# Side-chain mutations in a minibinder against a bacterial DUF1579 domain-containing protein

The site studied on this bacterial DUF1579 domain-containing protein poses a mixed chemical problem. Its strands and loops present flexible methionines, rigid prolines and aromatic rings alongside acidic and other polar groups. A helical minibinder of 76 residues must cover the nonpolar surface without crowding it or stranding polar groups away from water. All structures and binding effects described here are computed, not measured.

Target sequence: MSDNAQGQTDSGMPECMNVEELEQHRWLARFVGDWSFTARMQNPDGSEHVTQGSESVSMLGDIWFVADGQGEMPDGGSAKMRMTVGYDPARGKFVGSWIGTMMLLHWVYEGQLSEDGNSLHLVAEGPDFSGGNSTRMYRDTIEYVSDDFRRLRSAMQAEDGSWQEFNVAEYHRVK

Starting binder sequence: EEDEEDEEEIEELVERVEEALAIVQGVPLEDLRNDPEFQSELRHKVKTALDNGLSPFLIIFFVLYHAMAFFRRRRR

Computed backbone of the complex, before any changes:
């Protein structure tokens, strides 16, 4: 007779309550630490708009990536933001959220690693600002470059299905 | 002739940015429309983006980004 454990530990806890750190959680943990960033997007006059900021990344319970950021607003003020990312093995997907002090929207992510394993594509449904009451897909891509350098690329999905980037932030680890 | 066509395009894009700002920050549209300084700045940014050949989609996105800071600053 094969071992038919009832899915409980020797302590009597259900197996579903025994949290296991998976490779996906370890991938997220690579970013733990303090970072400075420069974000670039185009101004209306065609010139480059550059903002500076910082971000502190930690893992909650070794399984939840939490990034607390602060960045400049165009008016010289500041904004704070929080990104959370985890992995749901039952769904086979990364999951998470993004919130910031500049807007009331709660962005909800689902994501997958790229084929080469160096990028995490986080998609979220959001308002279609070009018209109506419809929604549109947006994508934030966390791009691992090295232990001390990463990018966050933000894009909107066009009607033809292509991704059109509108912001790129470069993060450097603070020593 | 061309001025009239430009003015209509500017008005359309201004309206879309106002609608977007209402969605993302919860500001009532009539508050935006009744704020002459905001309207002047918004129209200027839209016109500047059109003059620089930005597509309507990118205009809405980039002008919205700047507009969020402008109105929030005024609330304080």
């Amino acid at each position: 007779m094969s071992d038919n454990a009832q899915g409980q530990t020797d302590s009597g806890m259900p197996e579903c309550m025994n949290v296991e750190e998976l490779e996906q959680h370890r991938w997220l943990a690579r970013f733990v630490g303090d970072w400075s960033f420069t974000a670039r997007m185009q101004n209306p006059d065609g010139s480059e708009h550059v903002t500076q900021g910082s971000e502190s990344v930690s893992m909650l319970g070794d399984i939840w990536f939490v990034a607390d950021g602060q960045g400049e607003m165009p008016d010289g003020g500041s904004a704070k933001m929080r990104m959370t990312v985890g992995y749901d093995p039952a769904r086979g997907k990364f999951v998470g959220s993004w919130i910031g002090t500049m807007m009331l929207l709660h962005w909800v992510y689902e994501g997958q690693l790229s084929e080469d394993g160096n990028s995490l594509h986080l998609v979220a449904e959001g308002p279609d600002f070009s018209g109506g009451n419809s929604t549109r897909m947006y994508r934030d891509t966390i791009e691992y470059v090295s232990d001390d350098f990463r990018r966050l690329r933000s894009a909107m999905q066009a009607e033809d299905g292509s991704w059109q980037e509108f912001n790129v932030a470069e993060y450097h680890r603070v020593k | 002739e061309e001025d009239e066509e430009d003015e209509e395009e500017i008005e359309e894009l201004v309206e879309r940015v106002e609608e977007a700002l209402a969605i993302v920050q919860g500001v009532p549209l009539e508050d935006l429309r009744n704020d002459p300084e905001f309207q002047s700045e918004l129209r200027h940014k839209v016109k500047t983006a059109l003059d620089n050949g930005l597509s309507p989609f990118l205009i809405i996105f980039f002008v919205l980004y700047h507009a969020m800071a402008f109105f929030r600053r005024r609330r304080r």

Each design mutates the current lead, initially the starting binder, and is compared with it. Mutated residues always belong to the binder.

## A49->G/F57->Y

A49, in helix 3, packs against target P44, and F57, in helix 4, against target M156. With glycine and tyrosine in their places, predicted binding is greatly reduced, and the pair is dropped. No reliable complex emerges. Glycine may loosen the helix, or the added hydroxyl may be poorly accommodated, but the effects cannot be separated.

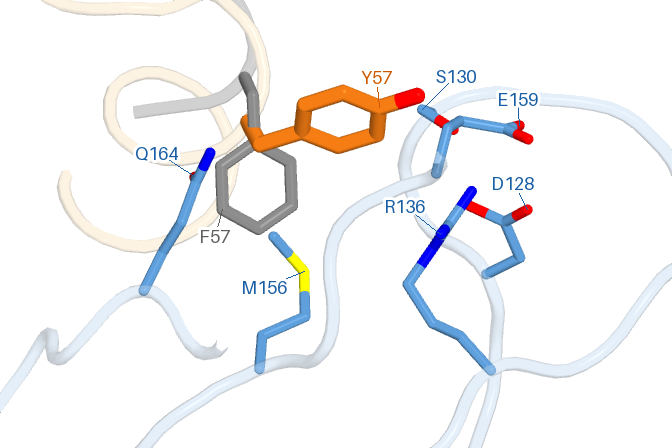
F57->Y near target S130, R136 and M156, with the old side chain gray, the new one orange and target residues blue. These views use one predicted model apiece and draw its polar contacts as dashes; the description keeps to bonds found in a majority of the models.

## A49->M

Here methionine replaces the alanine that rests on target P44. The design ranks far worse than the current lead, which stays. The model cannot place the binder with confidence, perhaps because the helix approaches the proline too closely to admit a long side chain.

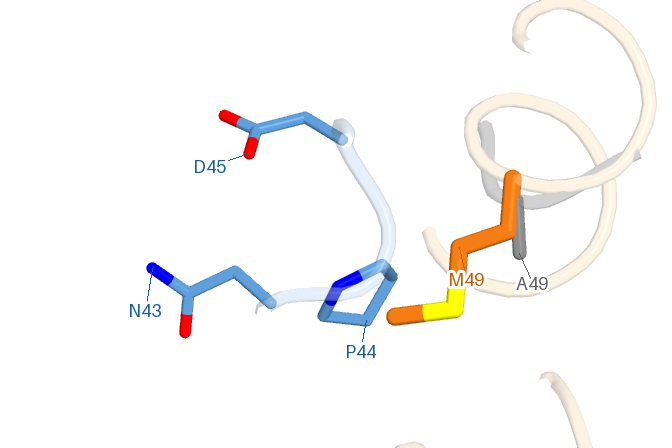
A49->M, overlaid on the earlier pose, beside target N43, P44 and D45.

## V63->L

V63, in helix 4, only grazes target P44. The leucine design scores far below the current lead and is discarded, with no dependable pose. So marginal a contact does not explain the loss, although leucine might disturb the binder's own packing.

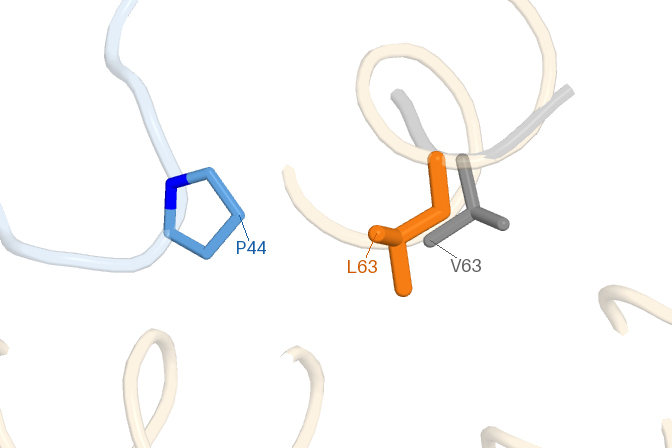
V63->L beside target P44.

## F62->I/R73->N

In helix 4, F62 lies against target M41, Q42 and F166, and R73 against target D75. Predicted binding is greatly improved, and this design becomes the current lead.

I62 keeps target M41 and Q42 and exchanges F166 for N43 and P44, while N73 hydrogen-bonds to target D75. Elsewhere, binder I23, T48 and M68 gain contacts with target F129, P44 and M102, respectively, and binder H66 leaves P44. Smaller side chains may let the helix settle more favorably, though neither mutation can be credited alone.

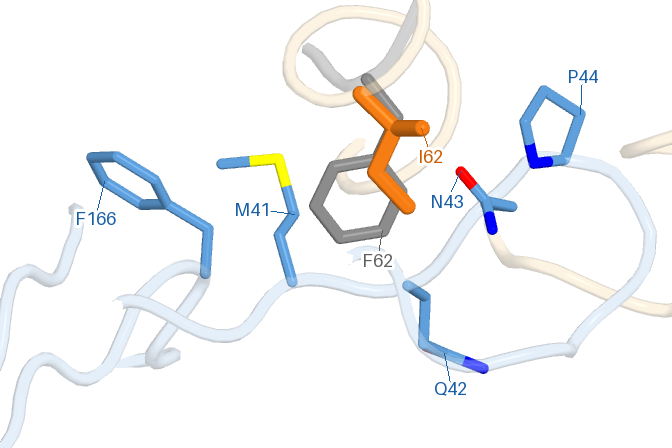
F62->I among target M41, Q42, N43, P44 and F166.

## A49->K/F61->L

A49 sits on target P44, while F61, in helix 4, contacts target F129, Y138, M156 and F166. By the model, this design is much less likely to bind, and it is set aside without a credible pose. Lysine may crowd the proline, as methionine seemed to, leaving the effect of leucine unresolved.

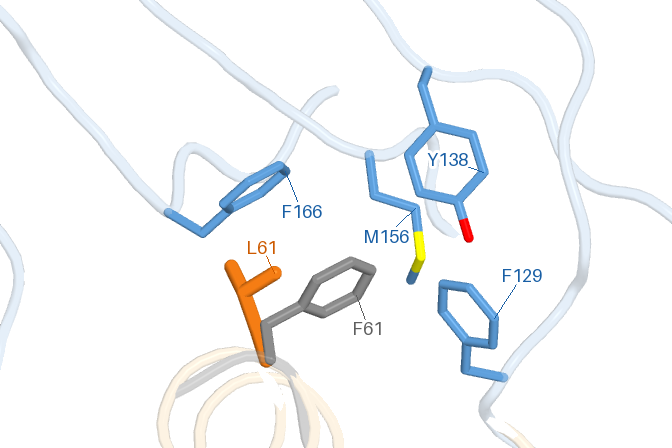
F61->L, overlaid on the earlier pose, among target F129, Y138, M156 and F166.

## H66->F

H66, in helix 4, hydrogen-bonds to target N43 and packs against target H49 and P74. With phenylalanine, predicted binding is stronger, and the mutation is carried forward. F66 retains both packing partners and adds target P44, while binder I62 loses target N43. A nonpolar ring near these prolines is apparently worth more than the hydrogen bond.

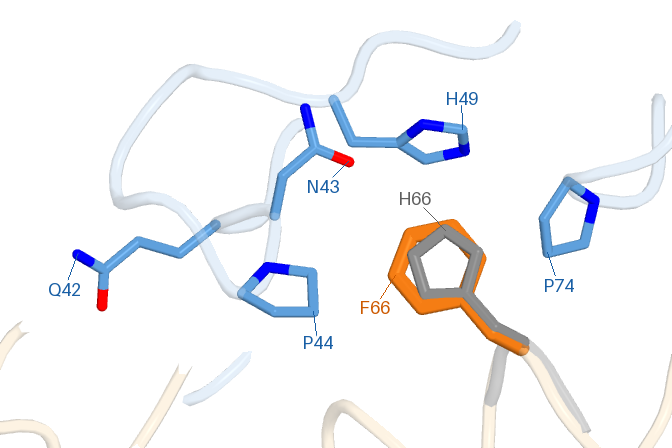
H66->F with target N43, P44, H49 and P74.

## F61->A

In the current lead, the ring of F61 meets target F129, Y138 and M156. Trimming it to alanine gives a design that ranks far worse and is not kept. The binding mode becomes uncertain, probably because a methyl group leaves this hydrophobic patch underfilled.

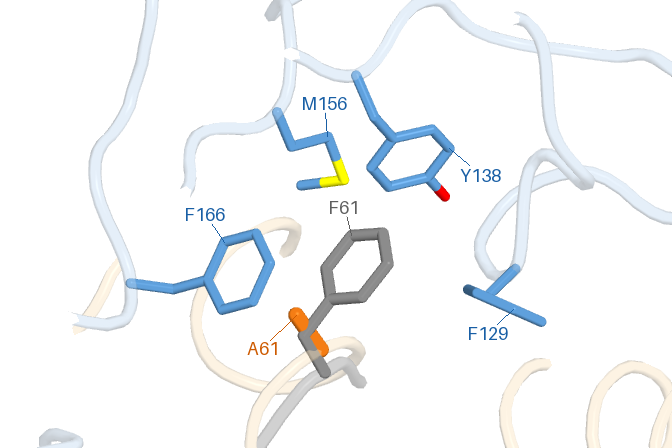
F61->A facing target F129, Y138, M156 and F166.

## Q25->L

Q25, in helix 1, hydrogen-bonds to the backbone of target M102. Predicted binding is much weaker with leucine, so glutamine stays. No trustworthy pose is found. Leucine cannot make this bond, which may help anchor helix 1 to the target loop.

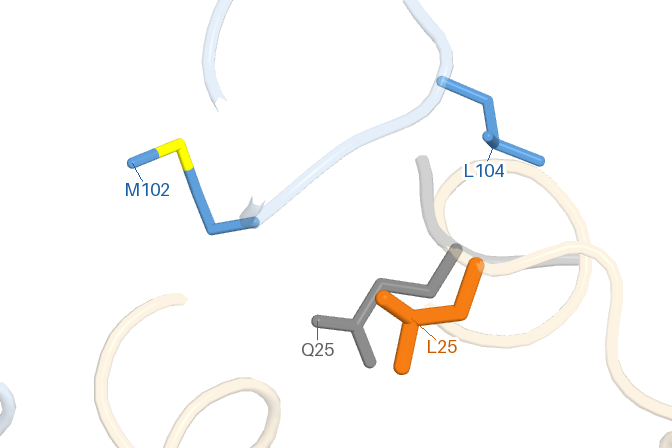
Q25->L near target M102 and L104.

## Y65->K/N73->D

In helix 4, Y65 covers target M41, H49 and P74, and N73 touches target D75. The double mutant scores far below the current lead and is abandoned.

K65 keeps only target M41, and D73 just brushes target D75 and G77. Binder F57 and A69 lose contacts with target S130 and P74, respectively, although binder R16 gains a hydrogen bond to the S130 backbone. Loss of the ring and repulsion between the two aspartates could each contribute.

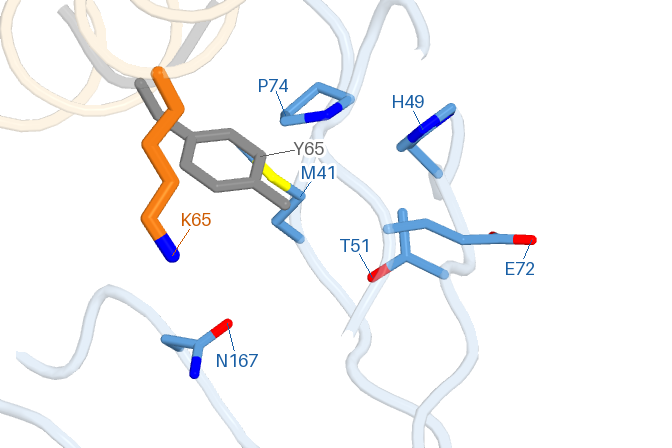
Y65->K with target M41, H49 and P74.

## M68->I

M68, in helix 4, packs against target M102 and M103. Predicted binding is reduced with isoleucine, and methionine is retained. I68 scarcely reaches target M73 and M102, and binder F57 and A69 lose target S130 and D75, respectively. The shorter, branched side chain probably lacks the reach and flexibility to nestle among the target's methionines.

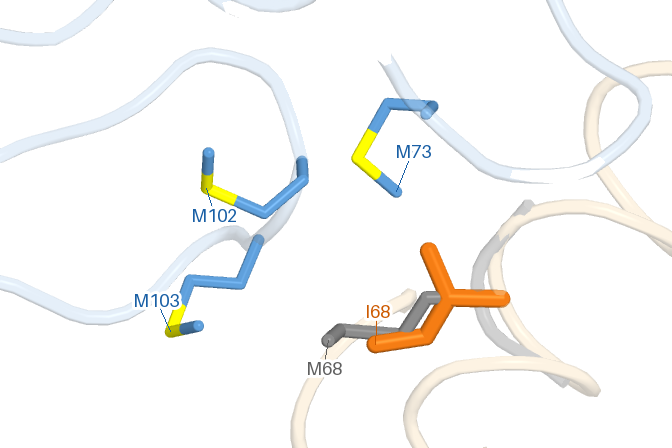
M68->I near target M73, M102 and M103.

## K45->V/A69->Q

K45, in helix 3, leans on target P44, and A69, in helix 4, sits against target M73, P74 and D75. This design ranks far worse, leaving the current lead in place. Its pose is unreliable. Glutamine may be too large for the alanine's niche, or valine too short to reach the proline.

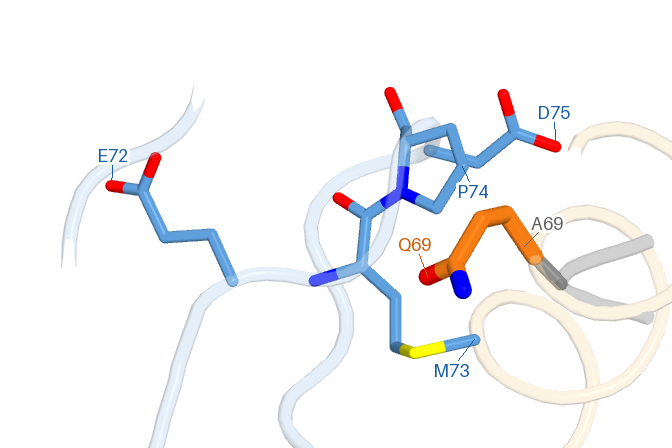
A69->Q, overlaid on the earlier pose, beside target M73, P74 and D75.

## R16->T/Y65->R

R16, in helix 1, contacts target S130, while Y65 spans target M41, H49 and P74. The model finds the mutant much less likely to bind, and it goes no further. No convincing complex forms. As with lysine, a flexible cation may be a poor substitute for the tyrosine ring, but neither design changes position 65 alone.

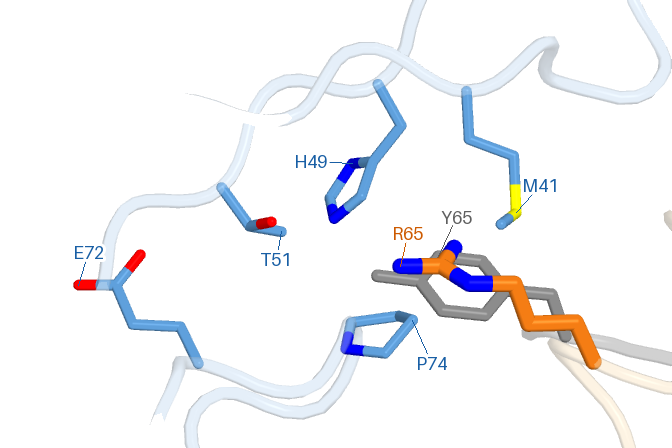
Y65->R near target M41, H49, E72 and P74.

## F61->I

Isoleucine replaces the ring that contacts target F129, Y138 and M156. The design scores above the current lead and takes its place. I61 packs only against target F166, so the contacts do not explain the gain. Given the alanine result, the position plausibly needs hydrophobic bulk, though not an aromatic ring.

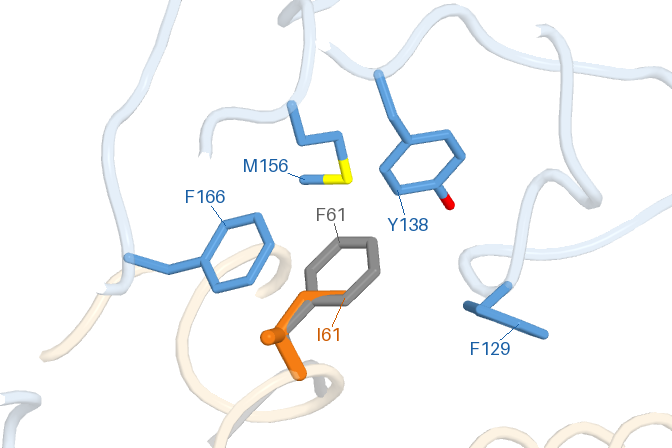
F61->I among target F129, Y138, M156 and F166.

## F57->I

F57 now rests against target S130 and M156. With isoleucine, predicted binding is essentially unchanged, and the mutation is not adopted. I57 keeps both partners, suggesting that an aliphatic side chain can supply this packing about as well as a ring.

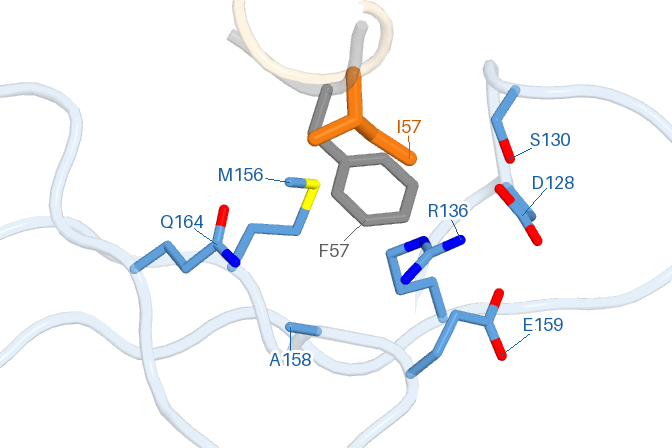
F57->I near target S130, R136 and M156.

## A20->G/F57->L

A20, in helix 1, packs against target F129, and F57 against target S130 and M156. The pair ranks better and becomes the current lead.

G20 has little contact with target F129, while L57 packs against target R136 and M156. Binder L58 gains target M156, binder I61 gains target F129, and binder F66 loses target P44. Removing bulk may let helix 4 sit closer to the hydrophobic patch, but the mutations are not tested separately.

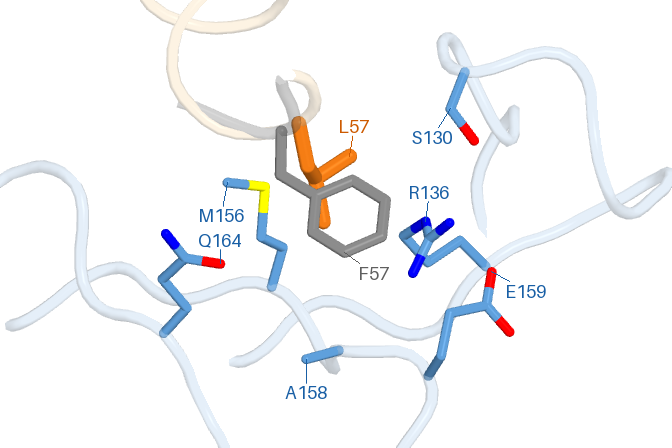
A20->G/F57->L, shown at position 57 with target S130, R136 and M156.

## R16->N/N52->S

R16 touches target S130, and N52, in helix 3, touches target D45. The design scores about level with the current lead, which is kept. N16 still meets target S130, while S52 hydrogen-bonds to the backbone of target P44 and D45, and binder L54 and F66 add contacts at target P44. The new hydrogen bonds may do little more than replace bonds to water.

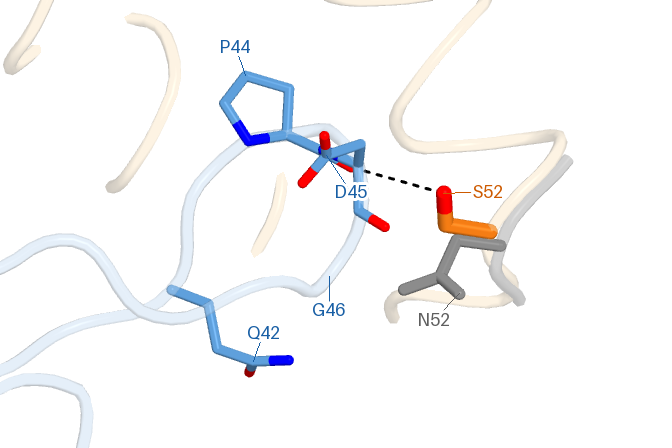
N52->S beside target P44, D45 and G46.

## Final design

The best design carries A20->G/F57->L/F61->I/F62->I/H66->F/R73->N. It ranks far better than the starting binder, and its interface is predicted with confidence.

Final binder sequence: EEDEEDEEEIEELVERVEEGLAIVQGVPLEDLRNDPEFQSELRHKVKTALDNGLSPLLIIIIVLYFAMAFFRNRRR

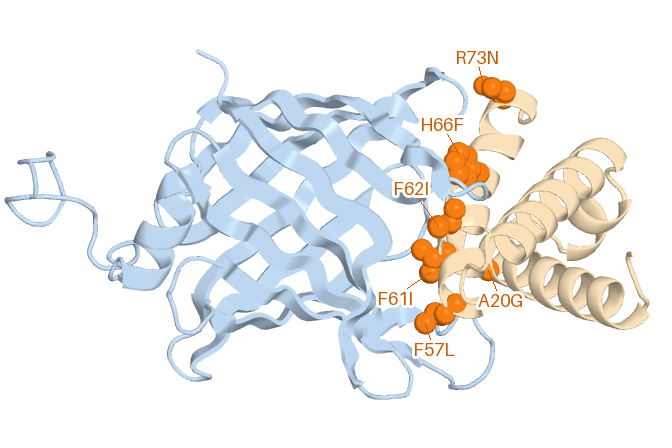
The final complex, with the target pale blue, the binder pale orange and side chains that differ from the start as orange spheres.

## What the predictions favor

Helix 4 carries most of the modelled interface. The predictions favor medium-sized aliphatic side chains at binder 57, 61 and 62: leucine by target R136 and M156, isoleucine against target F129, M156 and F166, and isoleucine by target Q42 and P44. Of these, only the gain from I61 is isolated. Aromatic rings suit binder 65 and 66, over target H49 and P74, and methionine at binder 68 reaches target M102 and M103.

Helix 1 grips a target loop through backbone atoms, with binder Q25 bonding to target M102 and binder V24 to target L104. Binder R72 forms a salt bridge with target D75, and binder S55 hydrogen-bonds to target Q164, although neither they nor V24 are varied.

The predictions argue against a long side chain at binder 49, leucine at 25 or 63, alanine at 61 and isoleucine at 68. Less certainly, because the evidence comes from paired mutations, they disfavor a cation at 65, a larger residue at 69 and an acid at 73 beside target D75.